# Nanobody mutations against a DtxR-family repressor

The target was an iron (metal) dependent repressor of the DtxR family from Sharpea, possibly a single domain of it.

Target: MEERHLTESEEDYLESVLMITKEKGVCHSVDIVNHLQHRKSSVSVALSKLEEKGYLRKEGRDIILSDAGMKAAMHVYERHLFFKNTLMELGIDENQAEEEACAIEHDISDDTFRRIQARVQELRGEQ

Starting nanobody, numbered sequentially: EVQLVESGGGVVQPGGSLRLSCVASRILSDDGFMAWYRQTPGNQRDWLATIVYRMPNAYADSVKGRFTVSRDNAKNTVYLQMNSLRPEDTALYYCRDVFSNYWGQGTLVTVSS

The predicted pose of the binder on its target:
Amino acid sequence: MEERHLTESEEDYLESVLMITKEKGVCHSVDIVNHLQHRKSSVSVALSKLEEKGYLRKEGRDIILSDAGMKAAMHVYERHLFFKNTLMELGIDENQAEEEACAIEHDISDDTFRRIQARVQELRGEQ
Amino acid sequence: EVQLVESGGGVVQPGGSLRLSCVASRILSDDGFMAWYRQTPGNQRDWLATIVYRMPNAYADSVKGRFTVSRDNAKNTVYLQMNSLRPEDTALYYCRDVFSNYWGQGTLVTVSS
């Protein structure tokens, strides 16, 4: 039975739509091509599949996250930001922290992430 | 259904300031995704600023350092503080709930001596 949850690639697309829209006010497929450095045909296929799954919609050339797409994109972004900031607090430079945060955020389960997040916040509050 | 009402537009001299408000009909909760745009006659709407929960605000280069977006979730309101206004800032200003793709009616800003 085919899994219905998002792949790492699909999460990257949704996060890209969020970031591009935040930074430019609109997101078009070419913006995603430039952002992810994926082929135009791959971007087109991925966007069509994500639209079919209900994570985004196309209005003319504009790519707009649905409620579900926004929640998924924000979840990925929050993981990314948490790991990046935590690594920087440990003295890792911003570029390396960014790269390593991207790698970590896809490799852990949501349950594991939430447990790590809660524990780190608790330890910070003790100081 | 989201409804957005902009206000605070008016006539101001160059170098002046205005604060625009955008009141939303639904609670602007932790997942709000709001943006400001402006439009001159015969042109497309130009993006100006974005405010999204738990993300840094973003600004178009043309307004960085002069405009500041902020929000008051208790009032379901997003603000655009516009300082150092110039004649080229004359436009109809819109807010947008990006998630729902709903737009307000616009509020007119005129910058002239």
């Amino acid at each position: 039975m085919e899994e219905r949850h998002l792949t790492e690639s699909e999460e990257d697309y949704l996060e890209s739509v969020l970031m591009i829209t935040k930074e430019k006010g609109v997101c078009h497929s070419v913006d995603i091509v430039n952002h992810l450095q994926h082929r135009k045909s791959s971007v087109s296929v991925a966007l069509s599949k994500l639209e079919e799954k209900g994570y985004l919609r196309k209005e003319g050339r504009d790519i707009i996250l649905s409620d579900a797409g926004m929640k998924a994109a924000m979840h990925v972004y929050e993981r990314h930001l948490f790991f990046k900031n935590t690594l920087m607090e440990l003295g890792i430079d911003e570029n390396q922290a960014e790269e390593e945060a991207c790698a970590i955020e896809h490799d852990i389960s949501d349950d594991t992430f939430r447990r790590i997040q809660a524990r780190v916040q608790e330890l910070r509050g003790e100081q | 259904e989201v409804q957005l009402v902009e206000s605070g537009g008016g006539v101001v001299q160059p170098g002046g300031s205005l604060r625009l408000s955008c009141v939303a009909s639904r609670i602007l909760s932790d997942d709000g995704f709001m943006a400001w745009y402006r439009q001159t006659p015969g042109n497309q709407r130009d993006w100006l600023a974005t405010i999204v929960y738990r993300m840094p605000n973003a600004y178009a280069d043309s307004v960085k350092g002069r405009f500041t977006v902020s929000r008051d979730n208790a009032k379901n309101t997003v603000y655009l503080q516009m300082n150092s206004l110039r004649p080229e800032d004359t436009a109809l200003y819109y807010c947008r709930d990006v998630f729902s793709n709903y737009w307000g009616q616009g509020t007119l800003v005129t910058v002239s001596s």

All structures and binding effects were computed with a model, not measured.

## The CDR1 and CDR2 loops

The first mutant carried P56I in the binder's CDR2, where no contacts could be assigned because the starting design lacked a reliable pose. With P56I, predicted affinity decreased, and the mutation was dropped. The mutant had no reliable pose either, so contacts offered no explanation.

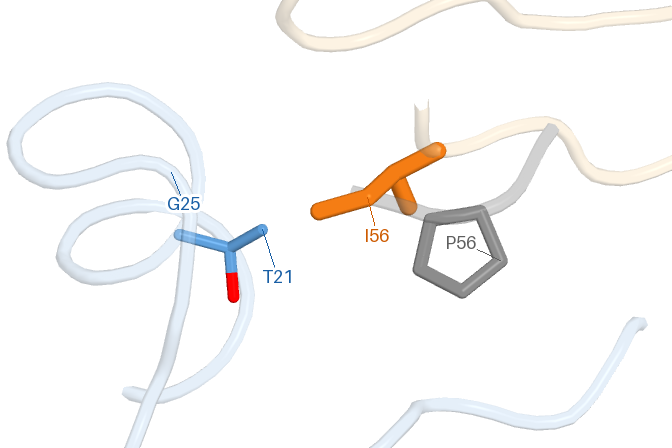
P56I near target T21 and G25, with the old binder laid onto the new pose (old side chain gray, new one orange, target residues blue). Each close-up shows one of several predicted models, with close polar atoms joined by dashes; a bond that most other predictions lack is treated as absent in the text.

F33K/Y53K replaced aromatic residues in CDR1 and CDR2, again without known contacts. Against the starting design, the mutant was predicted to bind more weakly. Its placement remained uncertain, and the lysines were not retained.

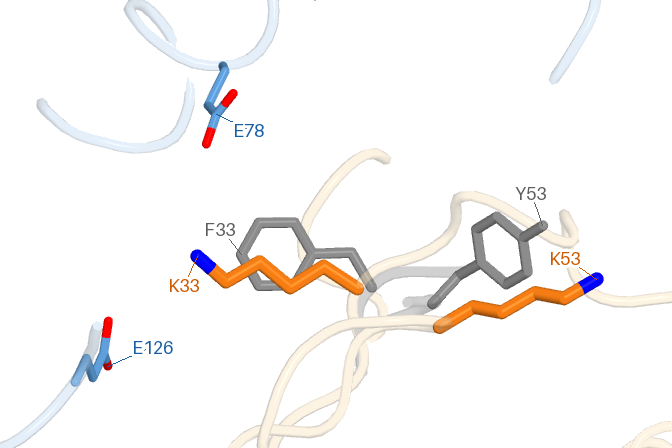
F33K/Y53K near target E78 and E126, with the old binder laid onto the new pose.

F33N/R54G shortened two side chains in the same loops of the still unplaced binder. Predicted binding improved, making this the best design so far. A credible pose emerged, with N33 grazing target M70 and G54 grazing target M74 and Y77. Removing bulk may have let the loops approach this hydrophobic helical surface, though neither mutation could be credited alone.

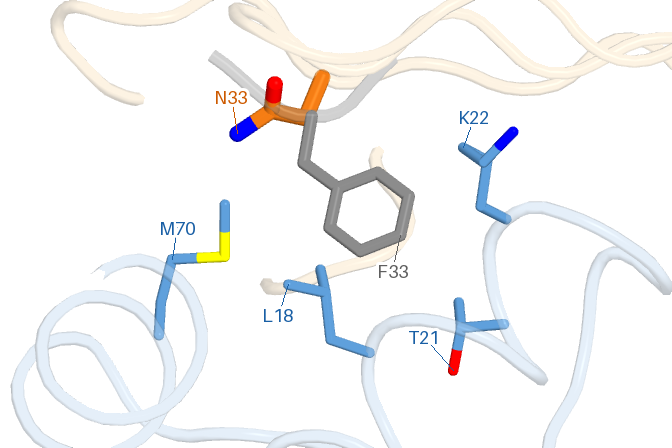
F33N beside target L18, T21, K22 and M70.

## Contacts with the target's helices and strands

F99R replaced a CDR3 phenylalanine that packed against target L65 and M70. Under this mutation, computed affinity fell sharply, and it was not carried forward. The pose became unreliable, suggesting that this design depended on the ring's hydrophobic packing.

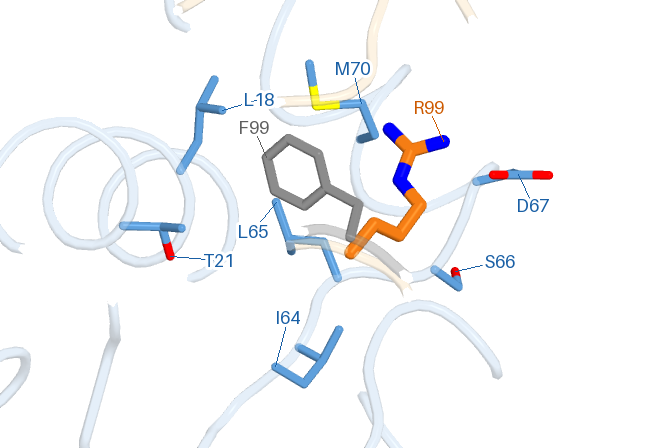
F99R laid onto the earlier pose, near target L65, D67 and M70.

M55K/N101Y altered two contact sites. Binder M55 in CDR2 rested against target L18, K22, M74 and Y77, while N101 in CDR3 hydrogen-bonded to target E59 and packed on I64. Relative to the best design so far, the mutant was predicted to bind more weakly. No dependable pose remained. A charge in the largely nonpolar patch, or a bulky ring at the polar contact, could have been responsible.

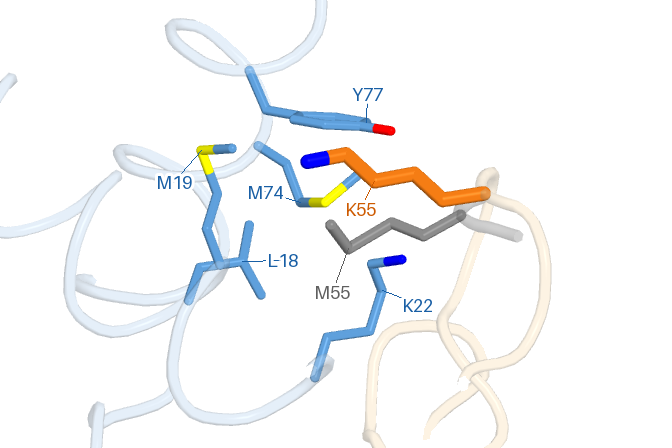
M55K laid onto the earlier pose, near target L18, M19, K22, M74 and Y77.

P56L removed the CDR2 proline whose backbone now hydrogen-bonded to target K22. Modelled binding was severely impaired, and the pose was lost. Since isoleucine had also fared worse here, proline probably contributed by restraining the loop, which neither branched side chain could do.

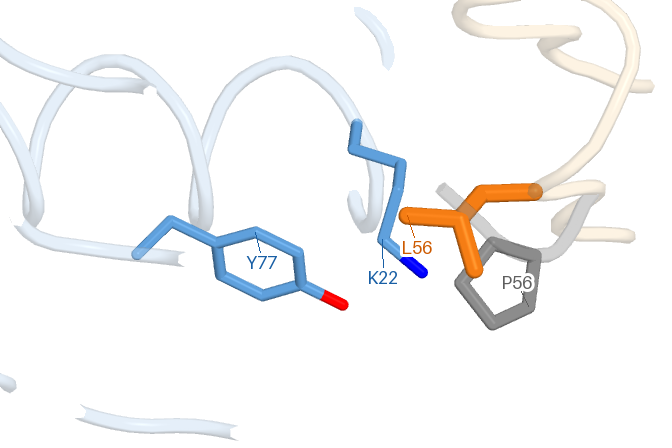
P56L laid onto the earlier pose, near target K22 and Y77.

R96I replaced a CDR3 arginine that hydrogen-bonded to the backbone of target G25 and formed a salt bridge with target D62. With R96I, expected affinity dropped steeply. The binder could no longer be placed with confidence, plausibly because a short, nonpolar side chain could supply neither interaction.

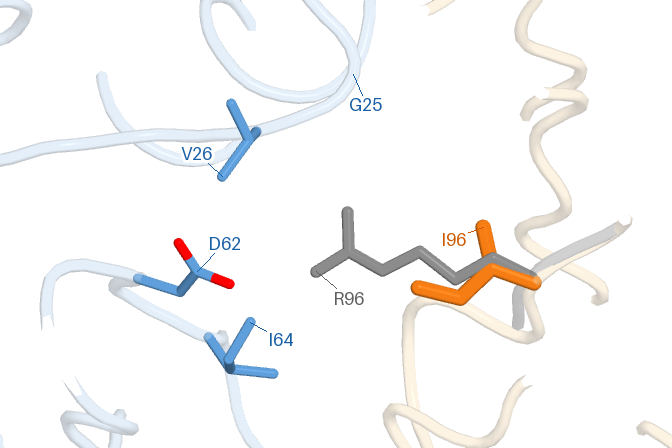
R96I laid onto the earlier pose, near target G25, V26, D62 and I64.

F99R/S100T changed the phenylalanine lying against target L65 and M70 together with its neighbour, which only brushed target R57. Compared with the best design so far, the mutant was predicted to bind far more weakly. As with F99R alone, there was no reliable pose, so threonine evidently did not compensate for the ring.

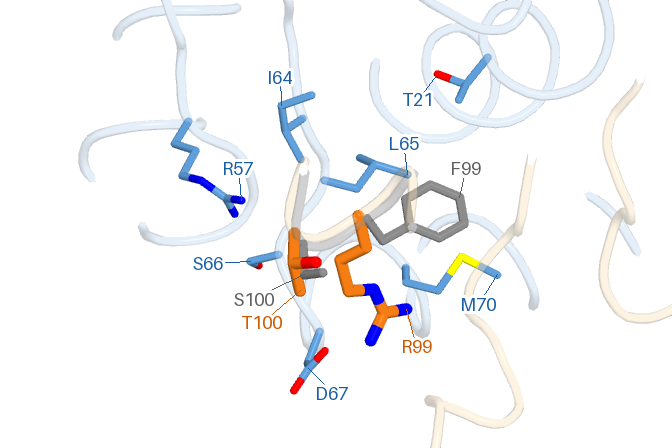
F99R/S100T laid onto the earlier pose, near target R57, L65, D67 and M70.

## Around target K22, R57 and D67

A58S/F99R paired the phenylalanine replacement at target L65 and M70 with a change to the CDR2 alanine packed against target K22 and E23. Predicted binding improved, and both mutations were carried forward. S58 kept that packing and added hydrogen bonds to both residues. R99 formed a salt bridge with target D67 and a backbone hydrogen bond to target R57. Elsewhere, binder R96 lost its salt bridge to target D62, and binder V98 its packing on target T21.

Only A58S separated this mutant from F99R alone, so the hydroxyl probably secured a pose in which arginine could reach D67. A58S was not tested by itself.

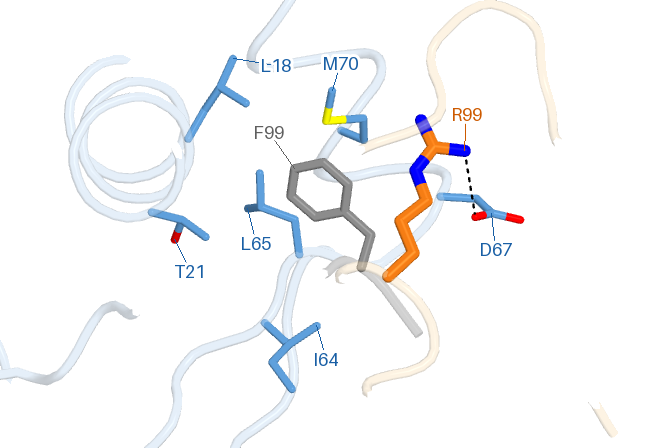
F99R beside target L65, D67 and M70.

N33P changed a CDR1 residue that by then had no consistent target contact. With proline there, predicted affinity stayed about level, and N33 was kept. P33 packed on target T21 and the salt bridge between binder R96 and target D62 returned, but these contacts brought no evident net benefit.

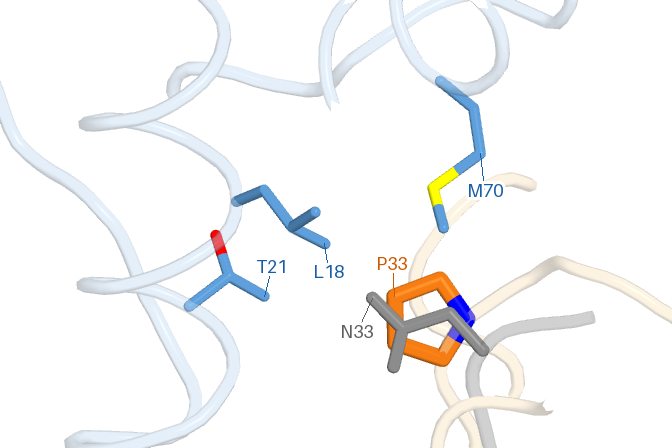
N33P beside target L18, T21 and M70.

R99S shortened the residue that paired with target D67 and bonded through its backbone to target R57. Against the best design so far, the mutant was expected to bind much more weakly. Its pose was unresolved. Serine presumably offered neither the charge and reach of arginine nor the packing of phenylalanine.

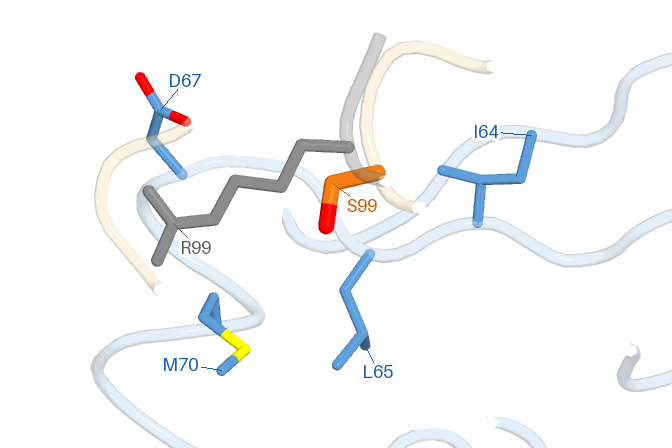
R99S laid onto the earlier pose, near target I64, L65, D67 and M70.

S100I/N101I made two CDR3 residues hydrophobic. S100 had lightly contacted target R57, and N101 had hydrogen-bonded to target E59 while packing on I64. Computed binding was greatly impaired, and no convincing pose was found. Isoleucines likely suited this charged strand surface poorly, although their separate effects were unknown.

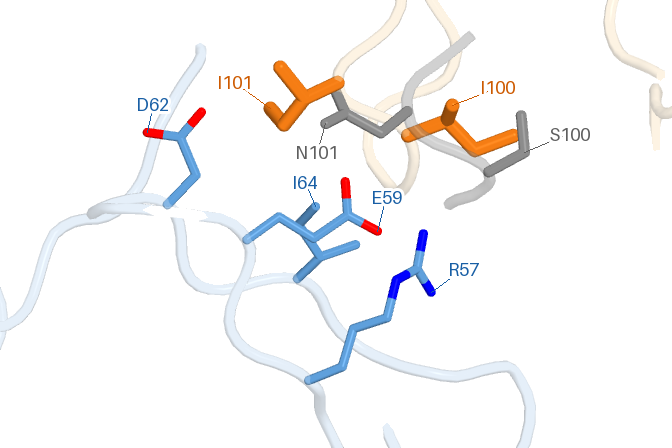
S100I/N101I near target R57, E59, D62 and I64.

S58R enlarged the serine that packed against and hydrogen-bonded to target K22 and E23. Under S58R, predicted affinity decreased greatly. The pose did not hold, perhaps because a site that accepted alanine and serine had no room for a long cation beside K22.

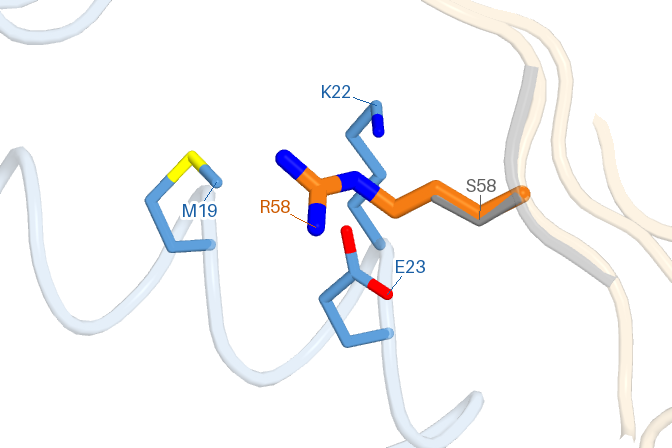
S58R laid onto the earlier pose, near target M19, K22 and E23.

D31R/S100D changed two peripheral residues, D31 in CDR1 grazing target M70 and S100 grazing target R57. This mutant was predicted to bind far more weakly than the best design so far. It lacked a trustworthy pose, and such light prior contacts did not explain the loss or identify the mutation responsible.

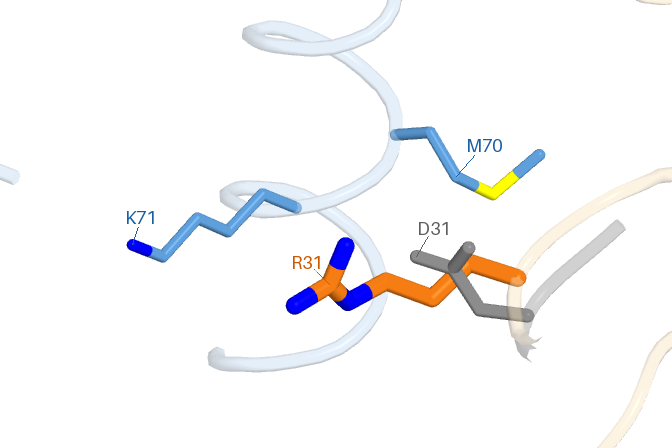
D31R near target M70 and K71.

## CDR3 and the rim of the interface

V98L lengthened a CDR3 side chain that made only marginal contact with target T21 and I64. Modelled binding improved, and the mutant became the best design so far. L98 packed on T21. Binder R96 also packed on target V26 and regained its salt bridge to target D62, to which binder N101 added a hydrogen bond. The extra carbon probably filled a gap and settled the surrounding loop.

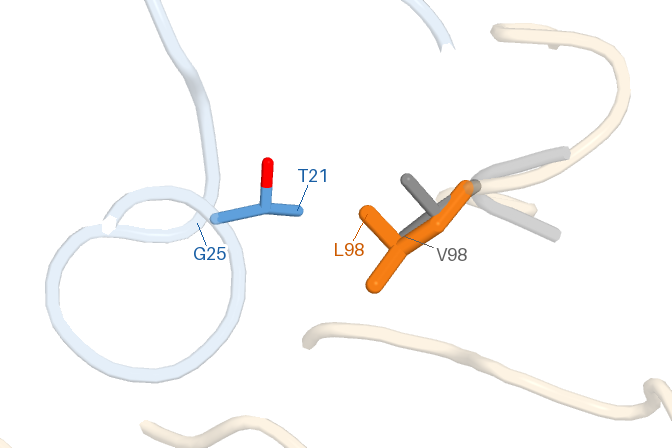
V98L beside target T21 and G25.

N57D/S100T changed binder N57 in CDR2, which brushed target K22, and S100, whose backbone now hydrogen-bonded to target R57. With this pair, predicted affinity was essentially unchanged, and neither was adopted. D57 still only brushed K22, forming no salt bridge, while T100 lay loosely against target R57 and E59.

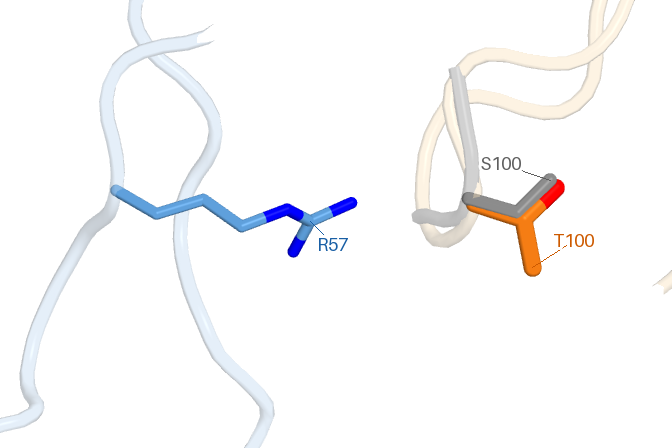
S100T, from the N57D/S100T mutant, beside target R57.

G54A added a methyl group where CDR2 skimmed target M74 and Y77. Versus the best design so far, the mutant was predicted to bind more weakly. A54 retained only a faint contact with M74. The loop may have needed glycine's backbone freedom or minimal size to seat neighbouring M55.

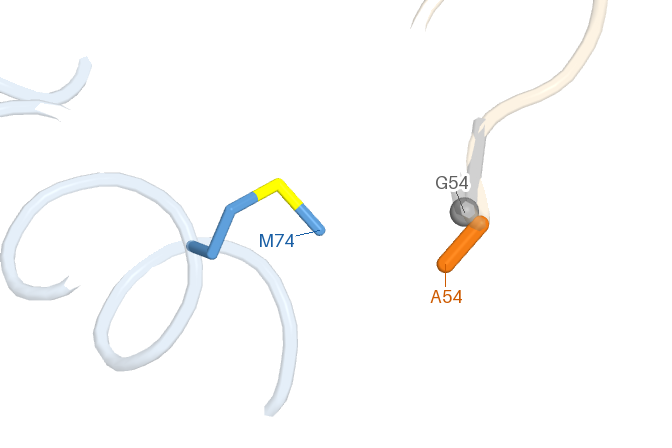
G54A beside target M74.

G32S changed a CDR1 glycine with no persistent target contact. Predicted binding was impaired, so glycine stayed. S32 made no lasting contact either, but binder R96 lost its packing on target V26, suggesting an indirect effect through loop shape.

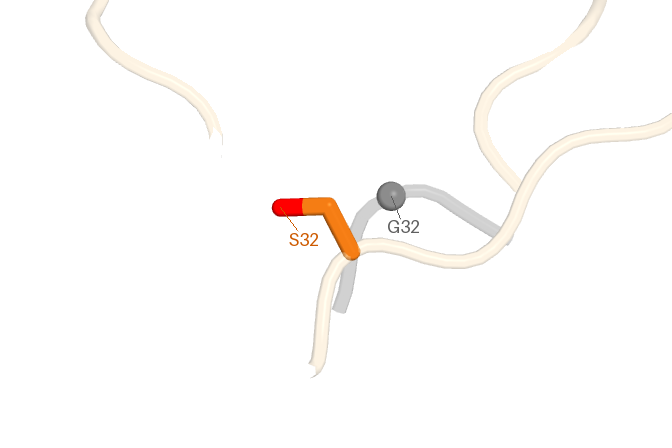
G32S, with no target residue close enough to be drawn.

S100T alone altered the residue whose backbone bonded to target R57. Under S100T, computed affinity stayed roughly the same, and serine was retained. Light contacts with target R57 and E59 replaced the hydrogen bond, suggesting that this bond contributed little.

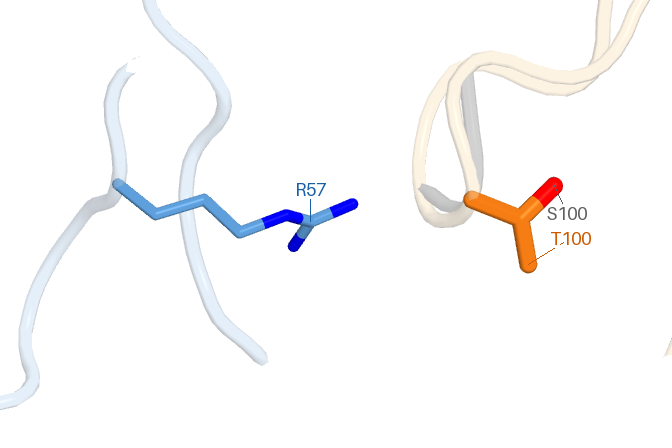
S100T beside target R57.

## What the target wants from a binder

The best design overall carried F33N/R54G/A58S/V98L/F99R. It was predicted to bind far better than the starting design, although its modelled interface was only moderately confident.

Best design: EVQLVESGGGVVQPGGSLRLSCVASRILSDDGNMAWYRQTPGNQRDWLATIVYGMPNSYADSVKGRFTVSRDNAKNTVYLQMNSLRPEDTALYYCRDLRSNYWGQGTLVTVSS

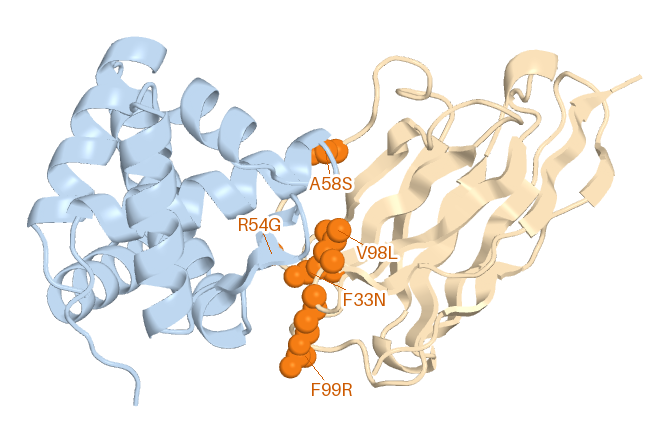
The whole complex, with the target pale blue, the binder pale orange and side chains that differ from the start as orange spheres.

On the target's helices, the predictions favored nonpolar packing alongside compact hydrogen-bonding groups. Binder M55 covered target L18, M19, K22, M74 and Y77, and binder L98 lay against T21. Binder T50, P56 and S58 all hydrogen-bonded to target K22, with S58 also reaching E23. The unmutated framework residues Y37 and W47 covered the target's E23–G25 stretch.

At the target's acidic residues, the predictions favored long cations and polar partners in CDR3: R96 for D62, N101 for E59 and D62, and R99 for D67, the last only in the presence of S58. Binder positions 33, 57 and 100 tolerated modest changes.

The predictions argued against replacing binder G32, G54 or P56, enlarging position 58 to arginine, or putting shorter, uncharged residues in place of R96 or R99. Less certainly, since the evidence came from paired mutations, they also disfavored a charge at 55 and bulky hydrophobic residues at 100 and 101.